Researcher: The target is a peptidase A2 domain-containing protein from Streptomyces.

Target sequence: MGWNSANRIFAPVARALVDTGADDTTKRKVLGDLIGELQEGDWDTEDESLEDFLDDPAIVKAFADKGVHLSDRRCCRAEHAKDPAAYLLALRHEDVSEDEMAQAIDAYAHHLATRIRSTRDETRGATQASKVTDYAADLIDPKVQS

Starting minibinder: SEAEEEIEKQNKKIIKLWNKIKKLAEKVKKVKNSPKSNLLEQIDLLKEIEKLIDEAEEAIKVRKKYVKIVEEERASQ

Modeller: All structures and binding outcomes here are computed rather than measured.

Researcher: If the K22V+K29S variant were made, would it lose grip on the target?

Modeller: No, its predicted grip stays about the same. Binder Val22 keeps lysine's contacts with target Val132 and Tyr135, while the short Ser29 hardly reaches target Leu139. Neither lysine seems essential, and the starting design stays.

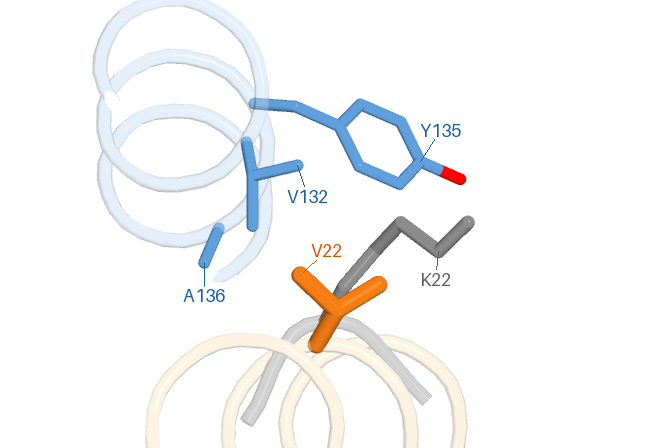
K22V is shown with the old side chain gray, the new one orange, and target Val132, Tyr135 and Ala136 blue. These views use one predicted model apiece and draw its polar contacts as dashes; the text follows the consensus of the predictions, so the two can differ.

Researcher: How would you classify the effect of A25V+E26A on affinity?

Modeller: Strongly detrimental, as modelled. Binder Val25 trades target Ala136 for Ile140, and removing binder Glu26 costs a hydrogen bond to target Tyr135. Either the added bulk or the missing bond could be responsible.

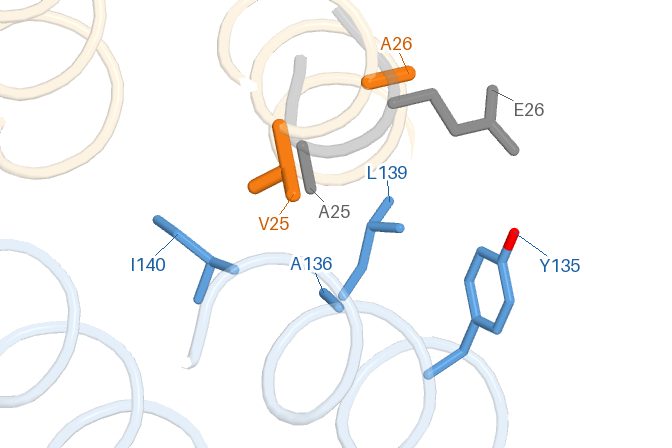
A25V+E26A is shown with target Tyr135, Ala136, Leu139 and Ile140.

Researcher: If we introduced I14L+I60T, should the binder improve?

Modeller: No, expect no meaningful change. Binder position 14 only grazes target Thr123 either way. The smaller Thr60 loses target Thr119 but keeps Glu122 and Thr123, polar neighbours that plausibly suit threonine.

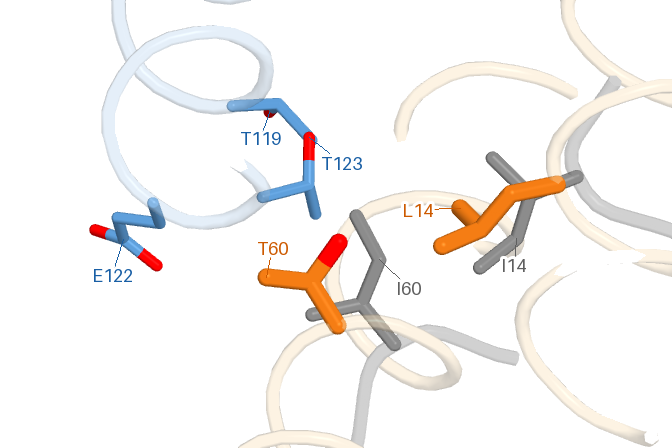
I14L+I60T is shown with target Thr119, Glu122 and Thr123.

Researcher: Is the binder improved by K22A+K29F?

Modeller: It appears so in the predictions. Binder Ala22 gives up target Val132 but keeps Tyr135, while Phe29 retains target Leu139 and adds Gln145. An aromatic ring may cover that leucine better than a flexible lysine, though neither mutation is tested alone. Both carry forward into the best design so far.

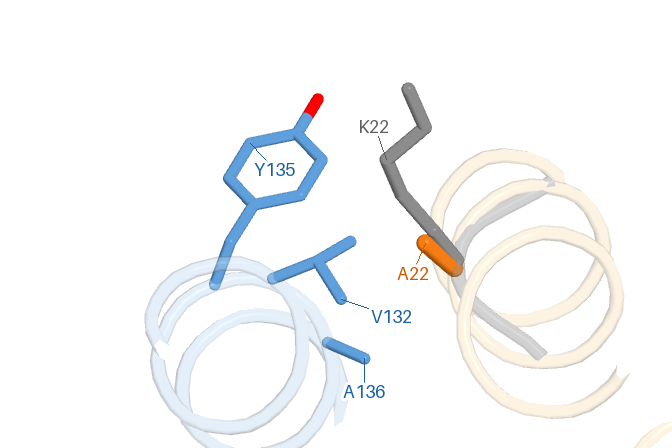
K22A is shown with target Val132, Tyr135 and Ala136.

Researcher: Does the I15D+L40E variant bind less well than that design?

Modeller: No, it is predicted to bind about as well. Binder Asp15 largely loses isoleucine's packing against target Thr127 and Ala129. Position 40, previously without a steady partner, now meets target Leu89 and forms a salt bridge with Arg92. Gain and loss may cancel, and neither mutation is kept.

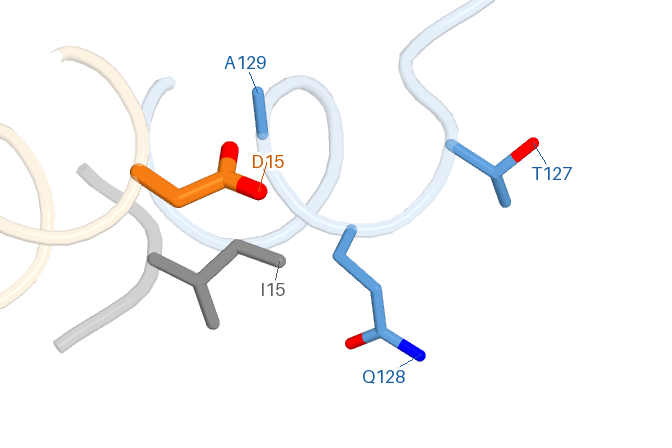
I15D is shown with target Thr127, Gln128 and Ala129.

Researcher: Would you expect A25L+E57S to help the binder engage?

Modeller: No, it is expected to hinder engagement severely. Binder Ala25 sits against target Ala136 and Leu139, whereas leucine leaves Leu139 and reaches Ile116, Ala137 and Ile140. Binder Ser57 loses the salt bridge to target Arg115. Leucine's extra contacts may reflect crowding more than a good fit.

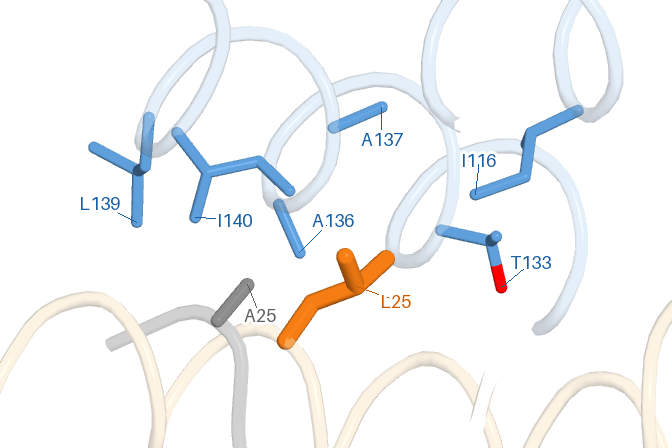
A25L is shown with target Ile116, Ala136, Ala137, Leu139 and Ile140.

Researcher: Would W18L+A22I loosen the binder's grip?

Modeller: Yes, its predicted grip loosens. Binder Trp18 hydrogen-bonds to target Thr119 and covers a broad patch, of which leucine retains only Thr133. Binder Ile22 adds target Val132 and Ala136, apparently without making up the loss.

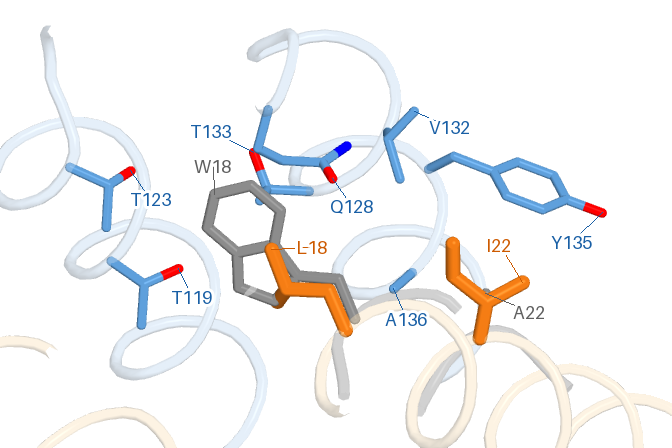
W18L+A22I is shown with target Thr119, Val132, Thr133, Tyr135 and Ala136.

Researcher: Is K32R+Q42M enhancing, neutral or detrimental for affinity?

Modeller: Neutral, by prediction. Binder Arg32 exchanges the salt bridge with target Asp106 for a hydrogen bond to the Ile140 backbone and contact with Pro142. Binder Met42 settles against target Ile105, which glutamine only brushes. It looks like an even trade.

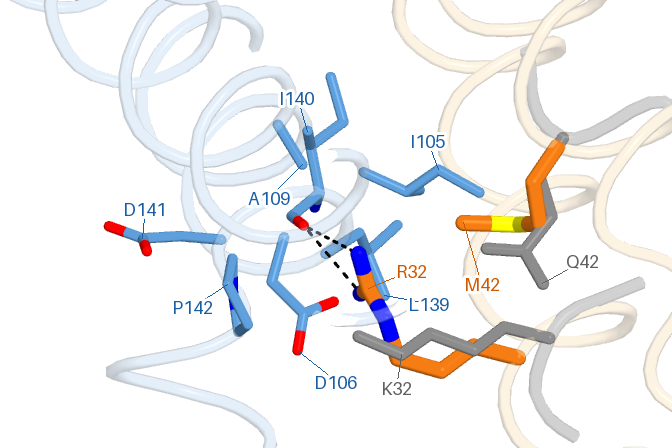
K32R+Q42M is shown with target Ile105, Asp106, Ile140 and Pro142.

Researcher: Should we expect improvement from L39A+D54Y?

Modeller: No, expect little change. Binder Ala39 mostly withdraws from target Glu98, Met101 and Ile105, and Tyr54 gives up a salt bridge to target Arg115. Neither set of contacts seems critical.

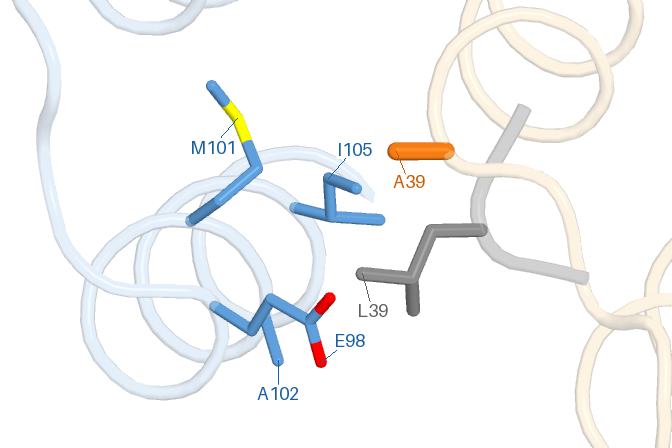
L39A is shown with target Glu98, Met101, Ala102 and Ile105.

Researcher: Does I15Y+W18M improve the binder?

Modeller: It appears so, with better predicted binding. Binder Tyr15 lies against target Gln128 and Ala129, where isoleucine meets Thr127 and Ala129. Binder Met18 keeps target Thr119 and Ala129 but loses tryptophan's hydrogen bond and wider coverage. Meanwhile, binder Ile14 and Arg63 gain target Thr127 and Thr123, respectively. A flexible methionine beside a new ring may let this end settle against the target's loop. Both mutations join the best design so far.

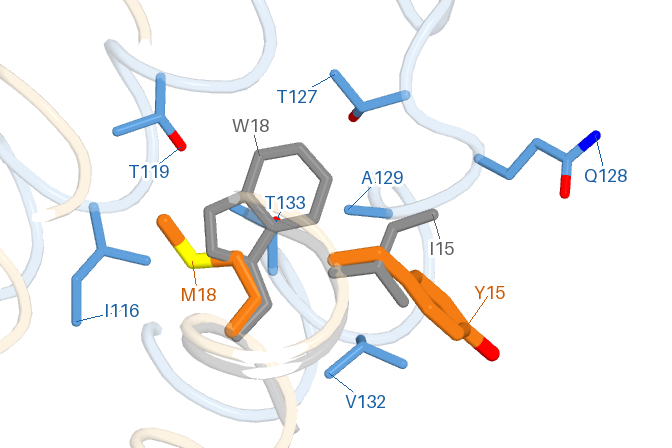
I15Y+W18M is shown with target Thr119, Thr127, Gln128 and Ala129.

Researcher: Does I21V+A25L bind less well than this updated design?

Modeller: Yes, far less well in the model. Binder Val21 still touches target Ile116, but Leu25 swaps target Leu139 for Ile140, and binder Glu26 loses its hydrogen bond to target Tyr135. Bulk at 25 may disturb its neighbours' seating.

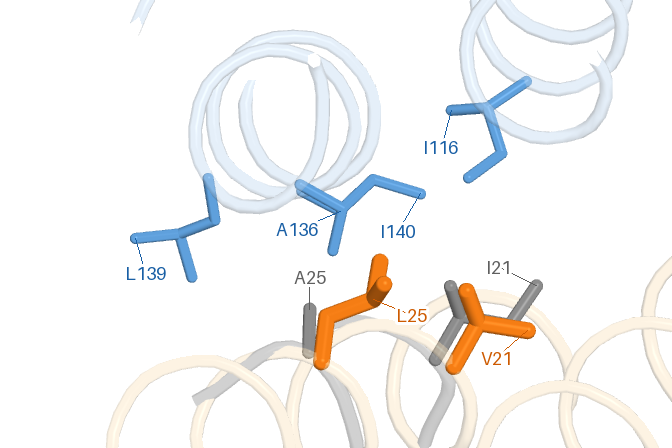
I21V+A25L is shown with target Ile116, Ala136, Leu139 and Ile140.

Researcher: Would K32R+D54N help the binder engage the target?

Modeller: No, predicted engagement seems unaffected. Binder Arg32 again leaves target Asp106 for the Ile140 backbone. Binder Asn54 replaces the salt bridge to target Arg115 with a hydrogen bond, another sign that the charge at 54 is dispensable.

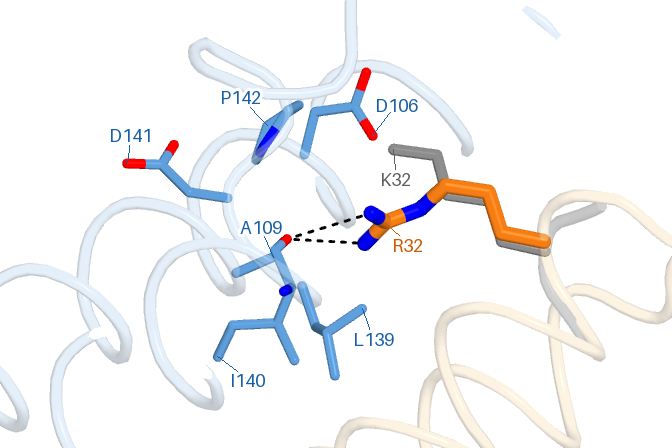
K32R is shown with target Asp106, Ile140 and Pro142.

Researcher: Would the L39F+K64A variant lose grip?

Modeller: No, its computed grip is about the same. Binder Phe39 adds target Glu98 and Ala102 to Met101 and Ile105, while Ala64 loses the salt bridge to target Glu122. These effects may offset each other, or both may be small.

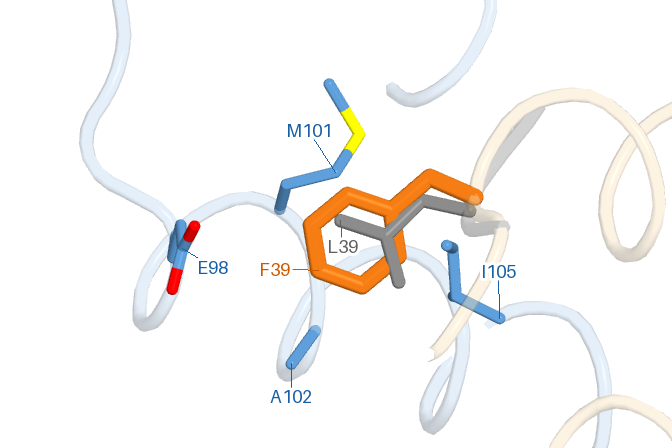
L39F is shown with target Glu98, Met101, Ala102 and Ile105.

Researcher: How would you classify A25L+L46M?

Modeller: Strongly detrimental to predicted affinity. Binder Met46 keeps target Tyr108, Ala109 and Leu112 and adds Ile105. Binder Leu25 again shifts from target Leu139 to Ile140, and Phe29 loses target Gln145. Every round enlarging Ala25 fares much worse, whatever the accompanying mutation, which suggests a tight space.

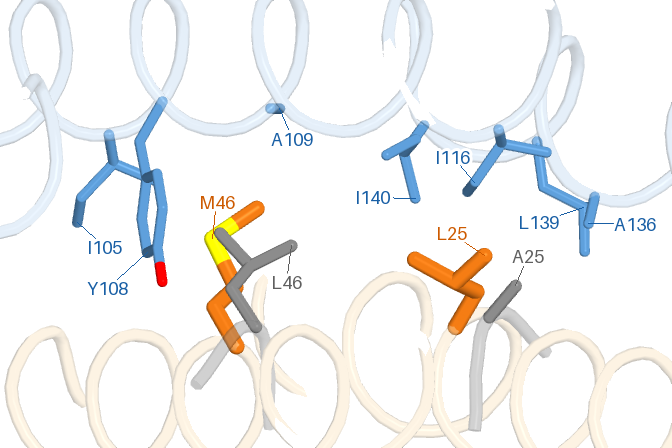
A25L+L46M is shown with target Ile105, Tyr108, Ala136, Leu139 and Ile140.

Researcher: If we introduced E57D+R63K, should the binder improve?

Modeller: No, expect a decline. Binder Asp57 still pairs with target Arg115, but Lys63 loses target Thr123, and binder Asn11 and Ile14 release target Thr127. Both charges are preserved, so side-chain reach and shape probably matter.

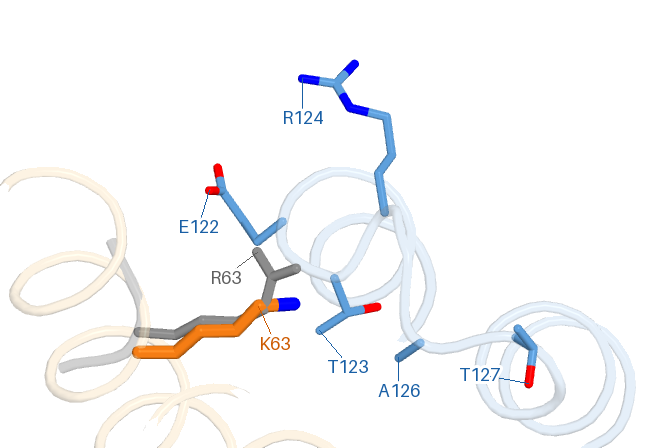
R63K is shown with target Glu122, Thr123 and Thr127.

Researcher: Is the binder improved by K47S+I53M?

Modeller: It appears not; predicted binding worsens. Binder Ser47 removes a positive charge near target Arg92, which ought to ease repulsion. However, Met53 loses target Leu112 while keeping Arg115 and Ile116. Branched isoleucine may fit that patch better.

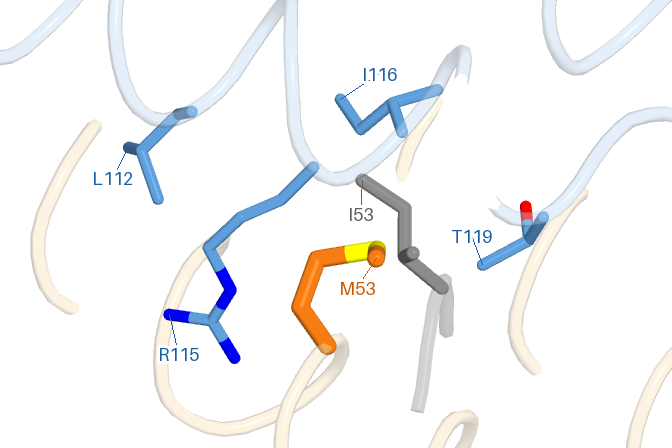
I53M is shown with target Leu112, Arg115 and Ile116.

Researcher: Does E26D+E57L bind less well than the best design so far?

Modeller: Yes, less well as modelled. Binder Asp26 keeps the hydrogen bond to target Tyr135 but no longer reaches Leu139, and Leu57 cannot form a salt bridge with target Arg115. Lost length, lost charge or both could explain it.

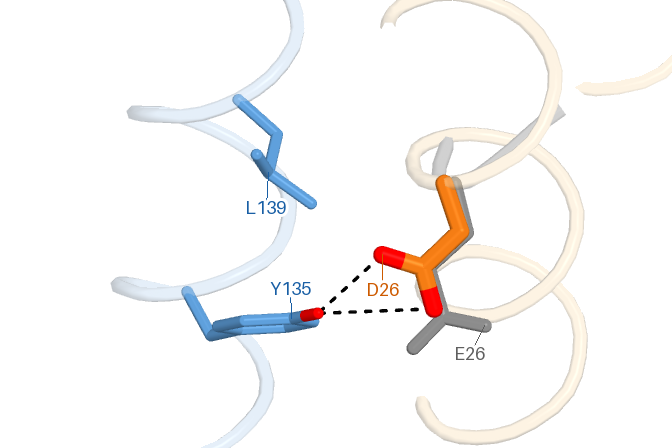
E26D is shown with target Tyr135 and Leu139.

Researcher: Would you expect A22E+D54G to help engagement?

Modeller: No, it is predicted to hinder it. Binder Glu22 keeps target Tyr135 and adds Val132, while Gly54 loses the salt bridge to target Arg115. Other rounds tolerate that loss, so likelier causes are a charge against a nonpolar surface or glycine's tendency to destabilize helices.

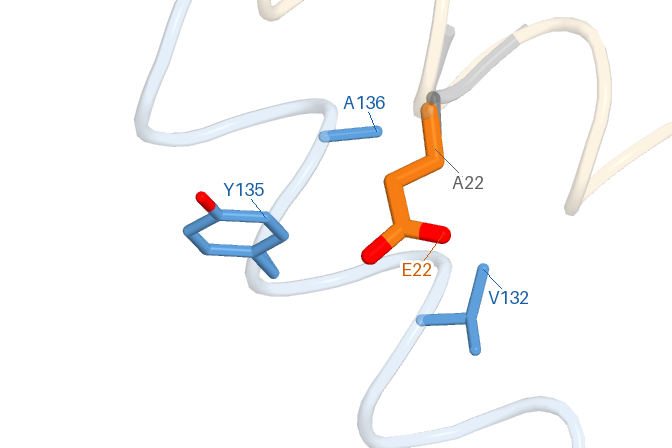
A22E is shown with target Val132, Tyr135 and Ala136.

Researcher: If L46Q+I53P were made, would the binder lose grip?

Modeller: Yes, its predicted grip loosens greatly, and it shifts on the target. Binder Gln46 keeps leucine's partners, target Tyr108, Ala109 and Leu112, but brings a polar amide among them. Binder Pro53 loses target Leu112 and Ile116, and proline may also distort the helix.

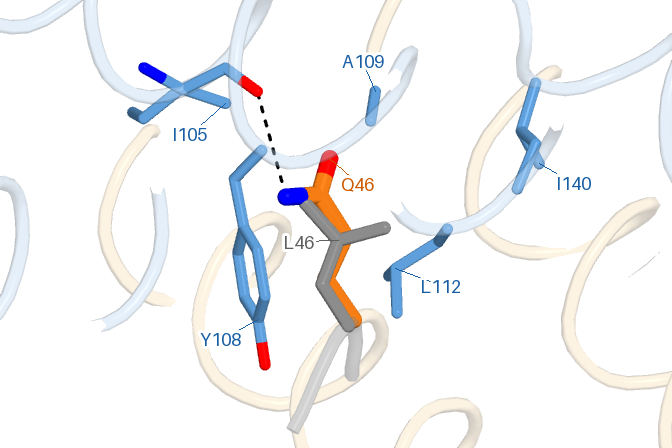
L46Q is shown with target Tyr108, Ala109 and Leu112.

Researcher: Which design is best overall?

Modeller: The one carrying K22A+K29F and I15Y+W18M. It is predicted to bind better than the start, with a confidently modelled interface.

Final sequence: SEAEEEIEKQNKKIYKLMNKIAKLAEKVFKVKNSPKSNLLEQIDLLKEIEKLIDEAEEAIKVRKKYVKIVEEERASQ

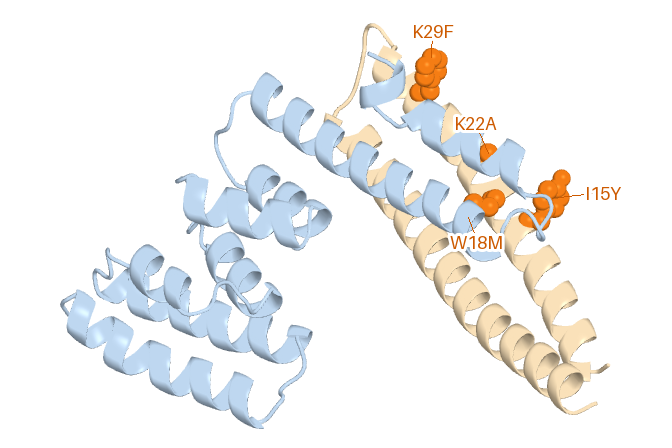
The final complex is shown with the target pale blue, the binder pale orange and the changed side chains as orange spheres.

Researcher: What does this target want from a binder?

Modeller: The predictions favor two helices with closely fitted nonpolar side chains and a few polar partners, though paired mutations leave individual roles uncertain. On the binder's first helix, they favor a small Ala25 against target Ala136 and Leu139, flanked by Ala22, a Glu26 long enough to reach target Tyr135 and Leu139, and aromatic Phe29. Near target Ala129, they prefer aromatic Tyr15 together with flexible Met18.

On the second helix, they favor hydrophobic Leu46 and Ile53 over target Leu112, Glu57 paired with target Arg115, and Arg63 reaching target Thr123. Binder Glu50 also bonds with target Tyr108 and Arg115, but is never varied. Binder positions 32, 39 and 64 appear tolerant, as does 54 with tyrosine or asparagine.

The predictions argue most consistently against bulk at binder position 25. They also caution against replacing Glu57, putting a polar residue at 46, or introducing proline or glycine into the second helix.